Client: What surface does this minibinder cover on its target, a rhamnosyl transferase from Paenibacillus?

Target sequence: MIRRIVIDIRFNNMGFQKERLTQPWIEHRLALFRDLTMRSLLRQVNQNFLVLLKYDPLSHDALQKALKALDLKLPKHFRFVPVDQFDEAILEYIKGADELYIARTDSDDLLHRTYINRLHHYKHKPETWALINQHGYYWDKDNNVMAETFYASPQFYVLIYSADEFSKGKRYVVRDHGHVIKFPHEKLPGRNWVNIVHSTNSSPKKVPEPNRLHPKDIQRVLVDFM

Starting binder: QFSSDDDFFTYDEGDVLVYADPDFIAIIYFDENGADRLALLDRSKNKVKLKKTKDGLDVIVKDKETGKTKTYKFKKEGDEYEYVE

Folding the sequences together gives this model.
Amino acid sequence: MIRRIVIDIRFNNMGFQKERLTQPWIEHRLALFRDLTMRSLLRQVNQNFLVLLKYDPLSHDALQKALKALDLKLPKHFRFVPVDQFDEAILEYIKGADELYIARTDSDDLLHRTYINRLHHYKHKPETWALINQHGYYWDKDNNVMAETFYASPQFYVLIYSADEFSKGKRYVVRDHGHVIKFPHEKLPGRNWVNIVHSTNSSPKKVPEPNRLHPKDIQRVLVDFM
Amino acid sequence: QFSSDDDFFTYDEGDVLVYADPDFIAIIYFDENGADRLALLDRSKNKVKLKKTKDGLDVIVKDKETGKTKTYKFKKEGDEYEYVE
């Protein structure tokens, strides 16, 4: 049985801000991706995955210029794709495979170094459509405050397909991540993600004090993510 | 033939990836079955050097404290690399 894992990253293909199509905005997001999510993924104990960063086709020239400005050369298992070519890239990757996991994450968050390996070895029930990572960490990077956290249906989910059914056009409809918990699903064990806040508007007061980690423990946690 | 002292470094010869940042070095090998992480090394304790050989590529890792080396050898077979050892 051969399983393929796609890491689905919505880079700038969604949202209302016009700046998302501009080179300065894209350069900023690329630097965050390079320093955070890409770094976290390159630390994975299992590198058998394909990262697809979906981008808005209107921003193609700005993206190319931003990549040159940062001198950022992606490894072969990382690929920017225009959003309308996302499915085609997956179809190419799953040739000869039996199963497909599409694991969603953001371009500025972190994943536990064992996460992809545990997805490769995970045994889901035949009726399950999705895996949900309900437990993780919230990290206010600017203020260096971290807390254990819980979201019932966070953006850190996995959609499960047979490769054959995906190739024949089967697609789950996911309007937003909050809807995923309504699918037949299983909950993944452990704290597999770190959700990072970059805004000065984020307040540590939103996170209850009992859930906050001691500053020394923050570094201990981060060893497994970055 | 090659040694990187830059903070960020990527060498990508199709089937072989050597990535480094200020904290770590990763050596990743791609074959028809997928990707295998051959090494994840502390950048402060290890130095990486790449040497093209007649038949392929050597990725040479030196432990800075002990001076011991480990060589990841790749042989080029047509258009593909084969990891040796």
């Amino acid at each position: 049985m051969i399983r393929r894992i796609v890491i689905d990253i919505r880079f700038n293909n969604m949202g209302f801000q016009k700046e998302r199509l501009t080179q300065p905005w894209i350069e900023h997001r690329l630097a965050l991706f390079r320093d955070l999510t890409m770094r976290s993924l390159l630390r994975q104990v299992n590198q058998n995955f394909l990262v697809l960063l979906k981008y808005d086709p209107l921003s193609h020239d700005a993206l190319q210029k931003a990549l040159k400005a940062l001198d950022l050369k992606l490894p072969k298992h990382f690929r920017f794709v225009p959003v309308d070519q996302f499915d085609e890239a997956i179809l190419e990757y799953i040739k000869g495979a039996d199963e497909l996991y599409i694991a969603r994450t953001d371009s500025d968050d972190l994943l536990h170094r064992t996460y992809i390996n545990r997805l490769h070895h995970y045994k889901h029930k035949p009726e399950t459509w999705a895996l949900i990572n309900q437990h993780g960490y919230y990290w206010d990077k600017d203020n260096n405050v971290m807390a254990e956290t819980f979201y019932a249906s966070p953006q850190f989910y996995v959609l499960i397909y047979s490769a054959d059914e995906f190739s024949k056009g089967k697609r789950y409809v996911v309007r937003d991540h909050g809807h995923v918990i309504k699918f037949p699903h299983e909950k993944l064990p452990g704290r597999n993600w770190v959700n990072i806040v970059h805004s000065t508007n984020s307040s540590p007061k939103k996170v209850p004090e009992p859930n906050r980690l001691h500053p020394k423990d923050i570094q201990r946690v981060l060893v497994d993510f970055m | 033939q090659f040694s990187s002292d830059d903070d960020f470094f990527t060498y990508d010869e199709g089937d072989v990836l050597v990535y480094a940042d200020p904290d770590f070095i990763a050596i990743i090998y791609f074959d028809e079955n997928g990707a295998d992480r051959l090494a994840l090394l502390d950048r402060s304790k290890n130095k990486v050097k790449l040497k093209k050989t007649k038949d392929g590529l050597d990725v040479i890792v030196k432990d800075k404290e002990t001076g011991k080396t480990k060589t990841y050898k790749f042989k080029k077979e047509g258009d593909e690399y084969e990891y040796v050892e």

Consultant: Its strands lie across a helix bearing the target's Arg39, Leu42 and Arg43, and over loops containing Gln47, Pro75 and Lys76. All structures and binding effects here are predictions, as none of these binders has been made or assayed.

Client: The first design swaps p.Asp12Gln and p.Asp23Ser into the binder. Asp12 hydrogen-bonds to the target's Lys76 backbone, and Asp23 forms a salt bridge with Arg39.

Consultant: Predicted binding is stronger, making this the working design. Gln12 keeps the backbone bond and also rests against Lys76, while Ser23 hydrogen-bonds to Arg39. Neutral polar groups apparently suffice here, though neither swap can be credited alone.

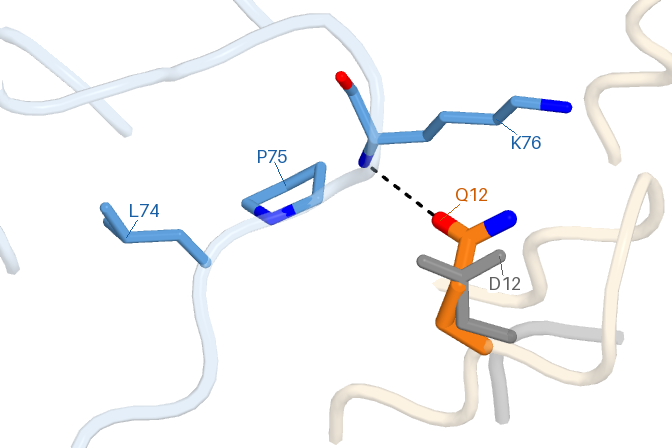
The p.Asp12Gln swap beside the target's Leu74, Pro75 and Lys76, with the old side chain gray, the new one orange and target residues blue. Each close-up shows one of several predicted models, with close polar atoms joined by dashes; a bond that most other predictions lack is treated as absent in the text.

Client: What about p.Ala35Pro with p.Arg37Lys? Ala35 touches the target's Gln47 and bonds through its backbone to Asn48. Arg37 meets Val45 and bonds to the Gln44 backbone.

Consultant: The pair is predicted to be neutral, so the working design stands. Pro35 lies against Gln47, Asn48 and His77, and Lys37 against Val45 and Gln47. The added packing may offset the lost hydrogen bonds.

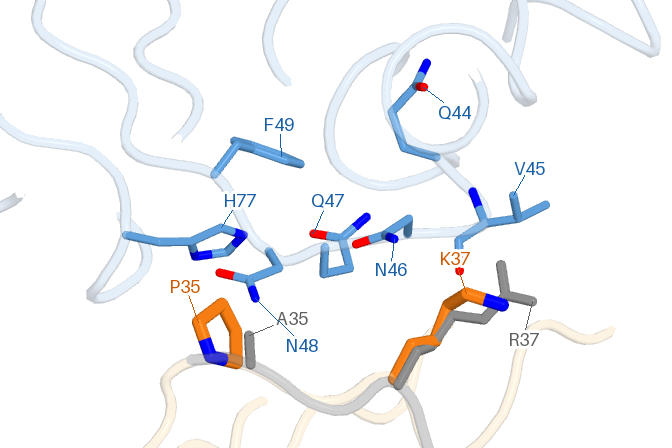
The p.Arg37Lys and p.Ala35Pro swaps near the target's Gln44, Val45, Gln47, Asn48 and His77.

Client: And p.Asp21Asn with p.Gly34Asn? Asp21 makes a salt bridge to the target's Arg39, while Gly34 just grazes Asn48.

Consultant: Computed binding goes down, and both are dropped. The binder takes a different pose, with Asn21 bonding to the target's Gln219 and touching Val223, and Asn34 finding no lasting partner. Losing the charge pair may release the original pose, but the glycine swap could contribute.

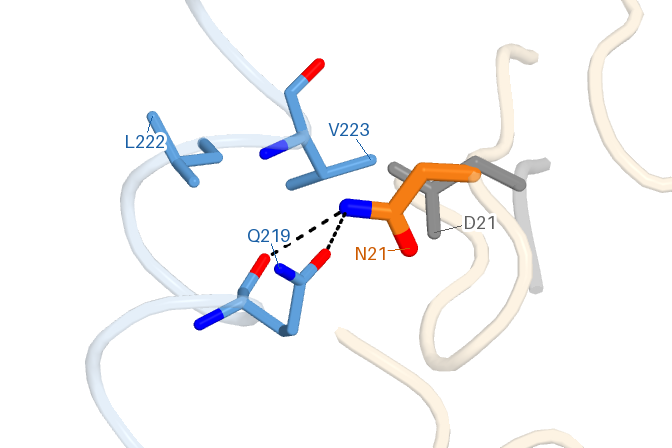
The p.Asp21Asn swap near the target's Gln219, Leu222 and Val223, with the old binder overlaid on the new pose.

Client: Take p.Phe24Glu with p.Glu32Ser. Phe24 sits against the target's Leu42 and Arg43; Glu32 has no consistent contact.

Consultant: The modelled interaction gets weaker, so neither stays. No reliable pose emerges. Even among arginines, a carboxylate is probably a poor substitute for a ring covering leucine and the hydrocarbon stem of Arg43.

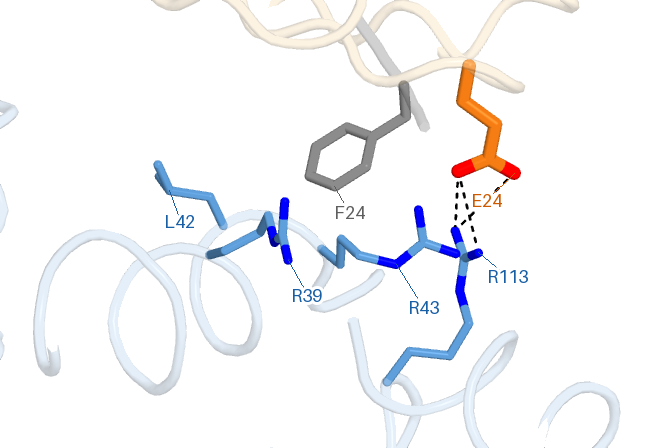
The p.Phe24Glu swap with the target's Arg39, Leu42, Arg43 and Arg113.

Client: How does p.Asp63Asn fare? Asp63, on the binder's sixth strand, makes no regular contact with the target.

Consultant: It is predicted to be beneficial and joins the working design. Asn63 also stays off the target, although the binder's Phe8 now reaches Arg34. The effect seems indirect, and the contacts do not reveal its cause.

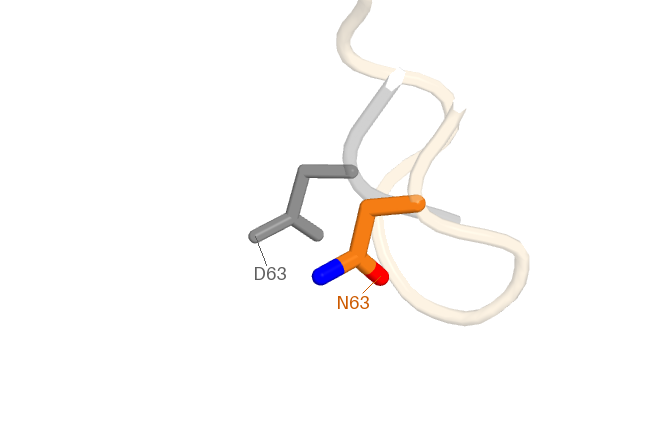
The p.Asp63Asn swap, with no target residue near enough to show.

Client: On that same strand, what of p.Val61Ile? Val61 also lies off the interface.

Consultant: Predicted binding is weaker, and valine stays. Ile61 does not engage the target, yet the binder's Phe8 loses Arg34, Thr10 loses Pro75, and Arg37 loses its bond to the Arg43 backbone. Perhaps the extra bulk nudges the binder's fold.

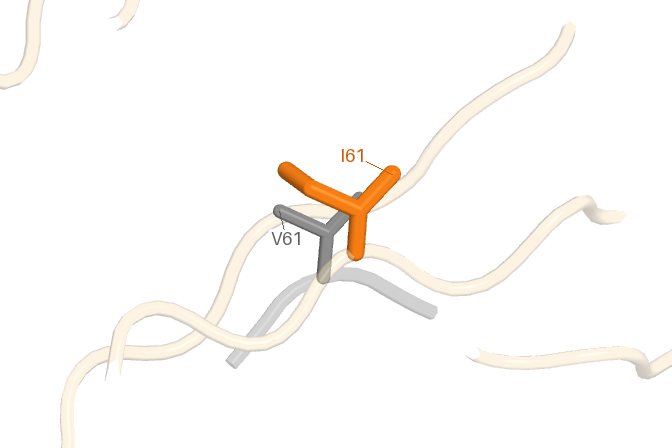
The p.Val61Ile swap, with no target residue within drawing range.

Client: Suppose p.Phe24Glu comes with p.Ala35Ile. Phe24 covers the target's Leu42 and Arg43, and Ala35 adjoins Gln47 and Asn48.

Consultant: Computed binding goes down sharply, and the pair is discarded. The binder again lacks a dependable placement. Removing the ring is the shared suspect, and branched isoleucine may add crowding beside the target loop.

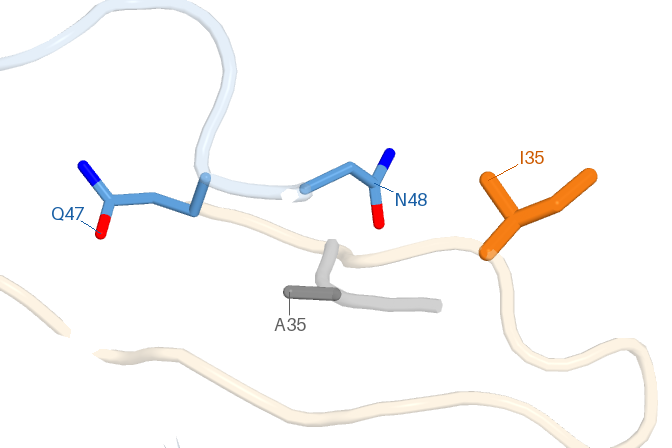
The p.Ala35Ile swap by the target's Gln47 and Asn48, with the variant overlaid on the earlier pose.

Client: What does p.Gln12Glu do? Gln12 leans on the target's Lys76 and bonds to its backbone.

Consultant: It is predicted to be strongly deleterious, so glutamine remains. Glu12 keeps the bond but loses the packing, forms no salt bridge, and the binder's Thr10 leaves Pro75. The two side chains have nearly the same shape, so charge is the likely problem: a carboxylate is costly to strip of water without a compensating ion pair.

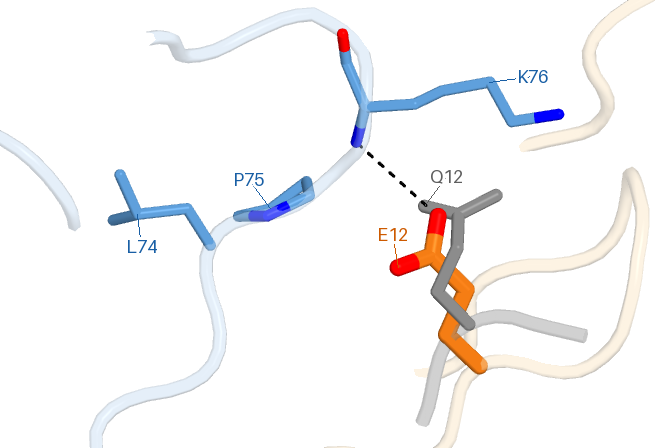
The p.Gln12Glu swap next to the target's Leu74, Pro75 and Lys76.

Client: Consider p.Asp15Asn with p.Asp36Ser. Asp15 forms a salt bridge with the target's Lys76, and Asp36 has no stable partner there.

Consultant: The modelled interaction gets stronger, and both enter the working design. Asn15 only brushes Lys76, and Ser36 stays clear of the target. The binder's Ala35 gains packing with Asn48, while Arg37 loses Val45. That salt bridge looks dispensable. Trimming negative charge from an acidic binder may help, but the two effects cannot be separated.

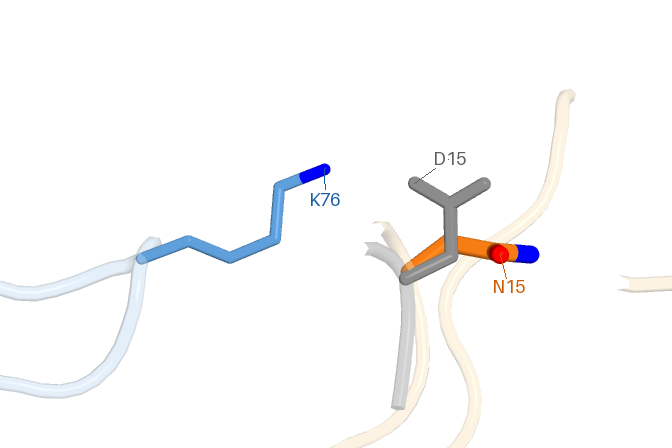
The p.Asp15Asn swap beside the target's Lys76.

Client: What happens with p.Tyr19Gln? Tyr19 rests on the target's Leu42.

Consultant: Predicted binding is much weaker, and tyrosine is retained. The complex has no trustworthy pose. A flexible amide presumably cannot replace the fit of that flat ring against leucine.

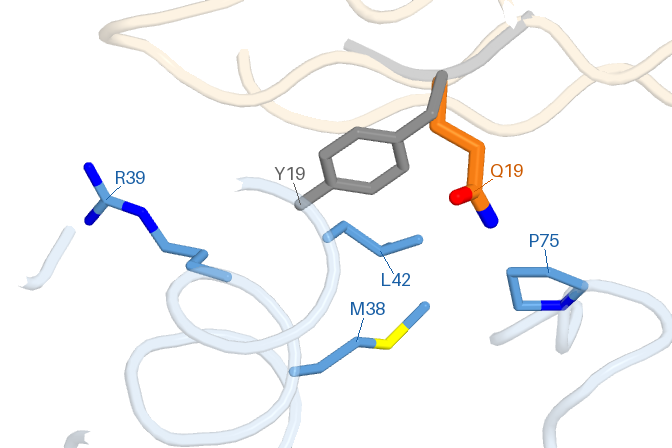
The p.Tyr19Gln swap near the target's Met38, Arg39, Leu42 and Pro75, with the variant superposed on the earlier pose.

Client: And p.Gln12Asp with p.Arg37Pro? Gln12 holds the target's Lys76. Arg37 bonds to the backbones of Arg43 and Gln44, close to the like-charged Arg113.

Consultant: Together they are predicted to be highly deleterious, and neither is kept. No convincing pose results. An acid returns to position 12, while proline cannot offer arginine's hydrogen bonds and may distort the strand. Either could be responsible.

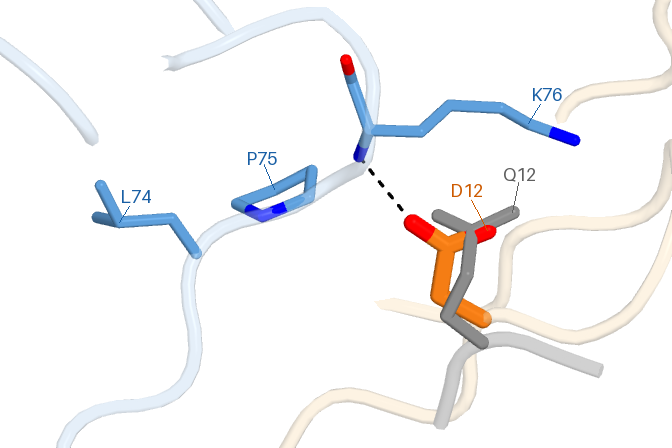
The p.Gln12Asp swap alongside the target's Leu74, Pro75 and Lys76.

Client: How about p.Asp21Tyr alone? Asp21 lies against the target's Arg39 and pairs with its charge.

Consultant: Computed binding goes down steeply, so aspartate stays. Tyr21 contacts Arg39 and Leu42 and bonds to the Arg34 backbone. The binder's Tyr19 gains contacts too, but Phe8 loses Asp35 and Arg39, and Thr10 loses Lys73. The new contacts seem not to repay the missing salt bridge and disturbed neighbors.

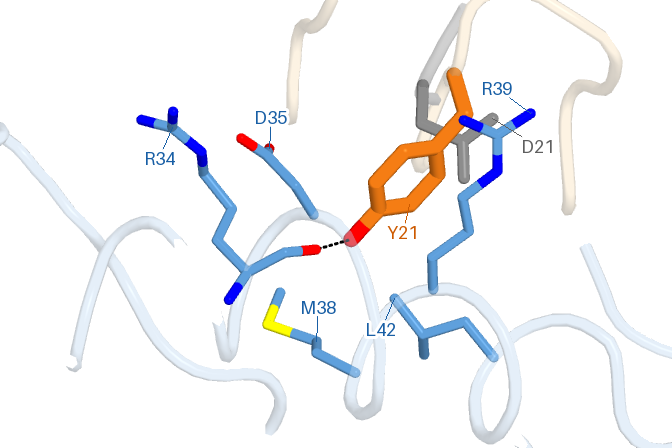
The p.Asp21Tyr swap among the target's Arg34, Asp35, Met38, Arg39 and Leu42.

Client: What of p.Ala26Phe with p.Ala35Leu? Ala26 skims the target's Leu42, and Ala35 nestles against Gln47 and Asn48, bonding to the latter.

Consultant: The modelled interaction gets far weaker, and both alanines remain. Phe26 reaches Leu42 and Arg43, while Leu35 moves to Val45 and Asn46 without the Asn48 bond. The binder's Phe8 and Asp21 lose packing against Arg39. The added bulk plausibly shifts how the sheet sits.

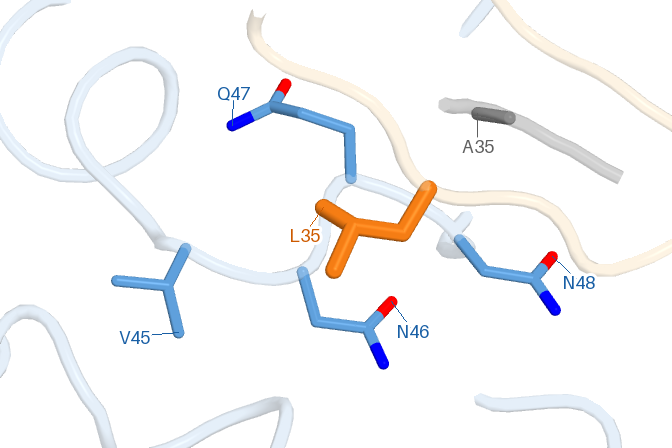
The p.Ala35Leu swap by the target's Val45, Asn46, Gln47 and Asn48.

Client: Then p.Asp21Glu with p.Phe24Tyr? Asp21 pairs with the target's Arg39, and Phe24 lies over Leu42 and Arg43.

Consultant: Predicted binding is far weaker, leaving the working design unchanged. Glu21 preserves the salt bridge, and Tyr24 keeps the packing while adding bonds to the Arg39 and Arg43 backbones. These contacts do not explain the loss, and neither swap can be singled out.

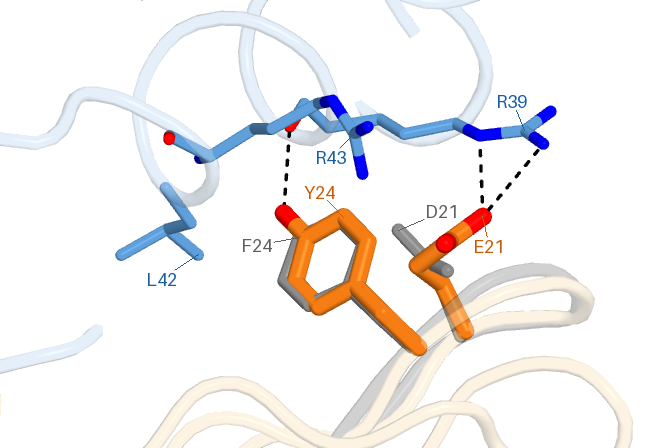
The p.Phe24Tyr and p.Asp21Glu swaps facing the target's Arg39, Leu42 and Arg43.

Client: And p.Tyr19Trp with p.Arg37Thr? Tyr19 meets the target's Leu42, and Arg37 bonds to the Arg43 and Gln44 backbones.

Consultant: Computed binding goes down a long way, and both are set aside. Trp19 touches Arg39 and Leu42, but Thr37 only grazes Gln44, Val45 and Gln47, and the binder's Phe8 loses its hold on the helix. Threonine is probably too short, and tryptophan may be too broad.

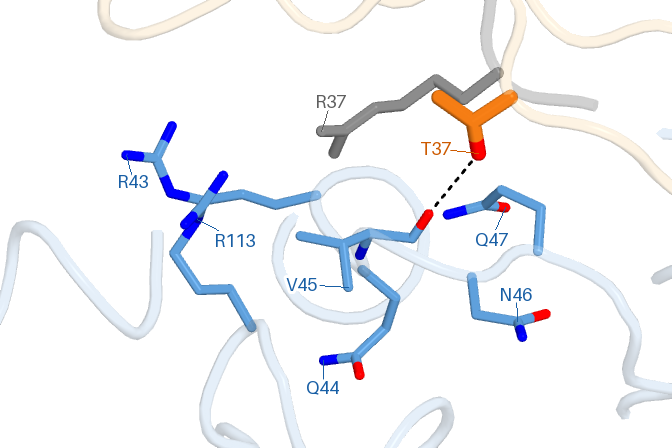
The p.Arg37Thr swap near the target's Arg43, Gln44, Val45, Gln47 and Arg113.

Client: Which design comes out best overall?

Consultant: The one carrying p.Asp12Gln, p.Asp15Asn, p.Asp23Ser, p.Asp36Ser and p.Asp63Asn. Its predicted binding is much stronger than at the start, and its interface is modelled with confidence.

Final binder: QFSSDDDFFTYQEGNVLVYADPSFIAIIYFDENGASRLALLDRSKNKVKLKKTKDGLDVIVKNKETGKTKTYKFKKEGDEYEYVE

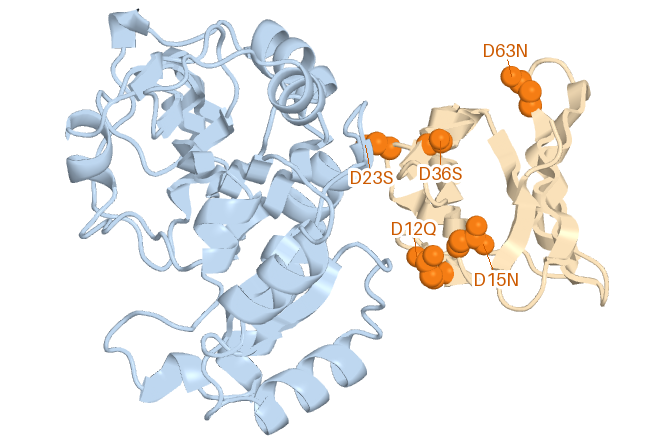
The whole final complex, with the target pale blue, the binder pale orange and side chains differing from the start as orange spheres.

Client: So what does this target want from a binder?

Consultant: Along the target's helix, the predictions favor the binder's Tyr19 and Phe24 as aromatic cover for Leu42, with Phe24 also spanning Arg43. Arg39 is best served by short, acidic Asp21, supported by Ser23 and Phe8.

At the loops, they favor neutral Gln12 against the target's Lys76 and small Ala35 beside Gln47 and Asn48. Position 37 suits a long basic side chain: arginine, or lysine when tried with Pro35. The binder's Thr10, Leu17, Ile28 and Phe30 add packing, though no swap probes them.

Every retained swap replaces aspartate with a neutral polar residue, yet the predictions favor keeping Asp21. They argue against acids at 12 and 24, glutamine at 19 and isoleucine at 61. Less certainly, since those swaps come in pairs, they disfavor bulk at 26 and 35, and proline or threonine at 37.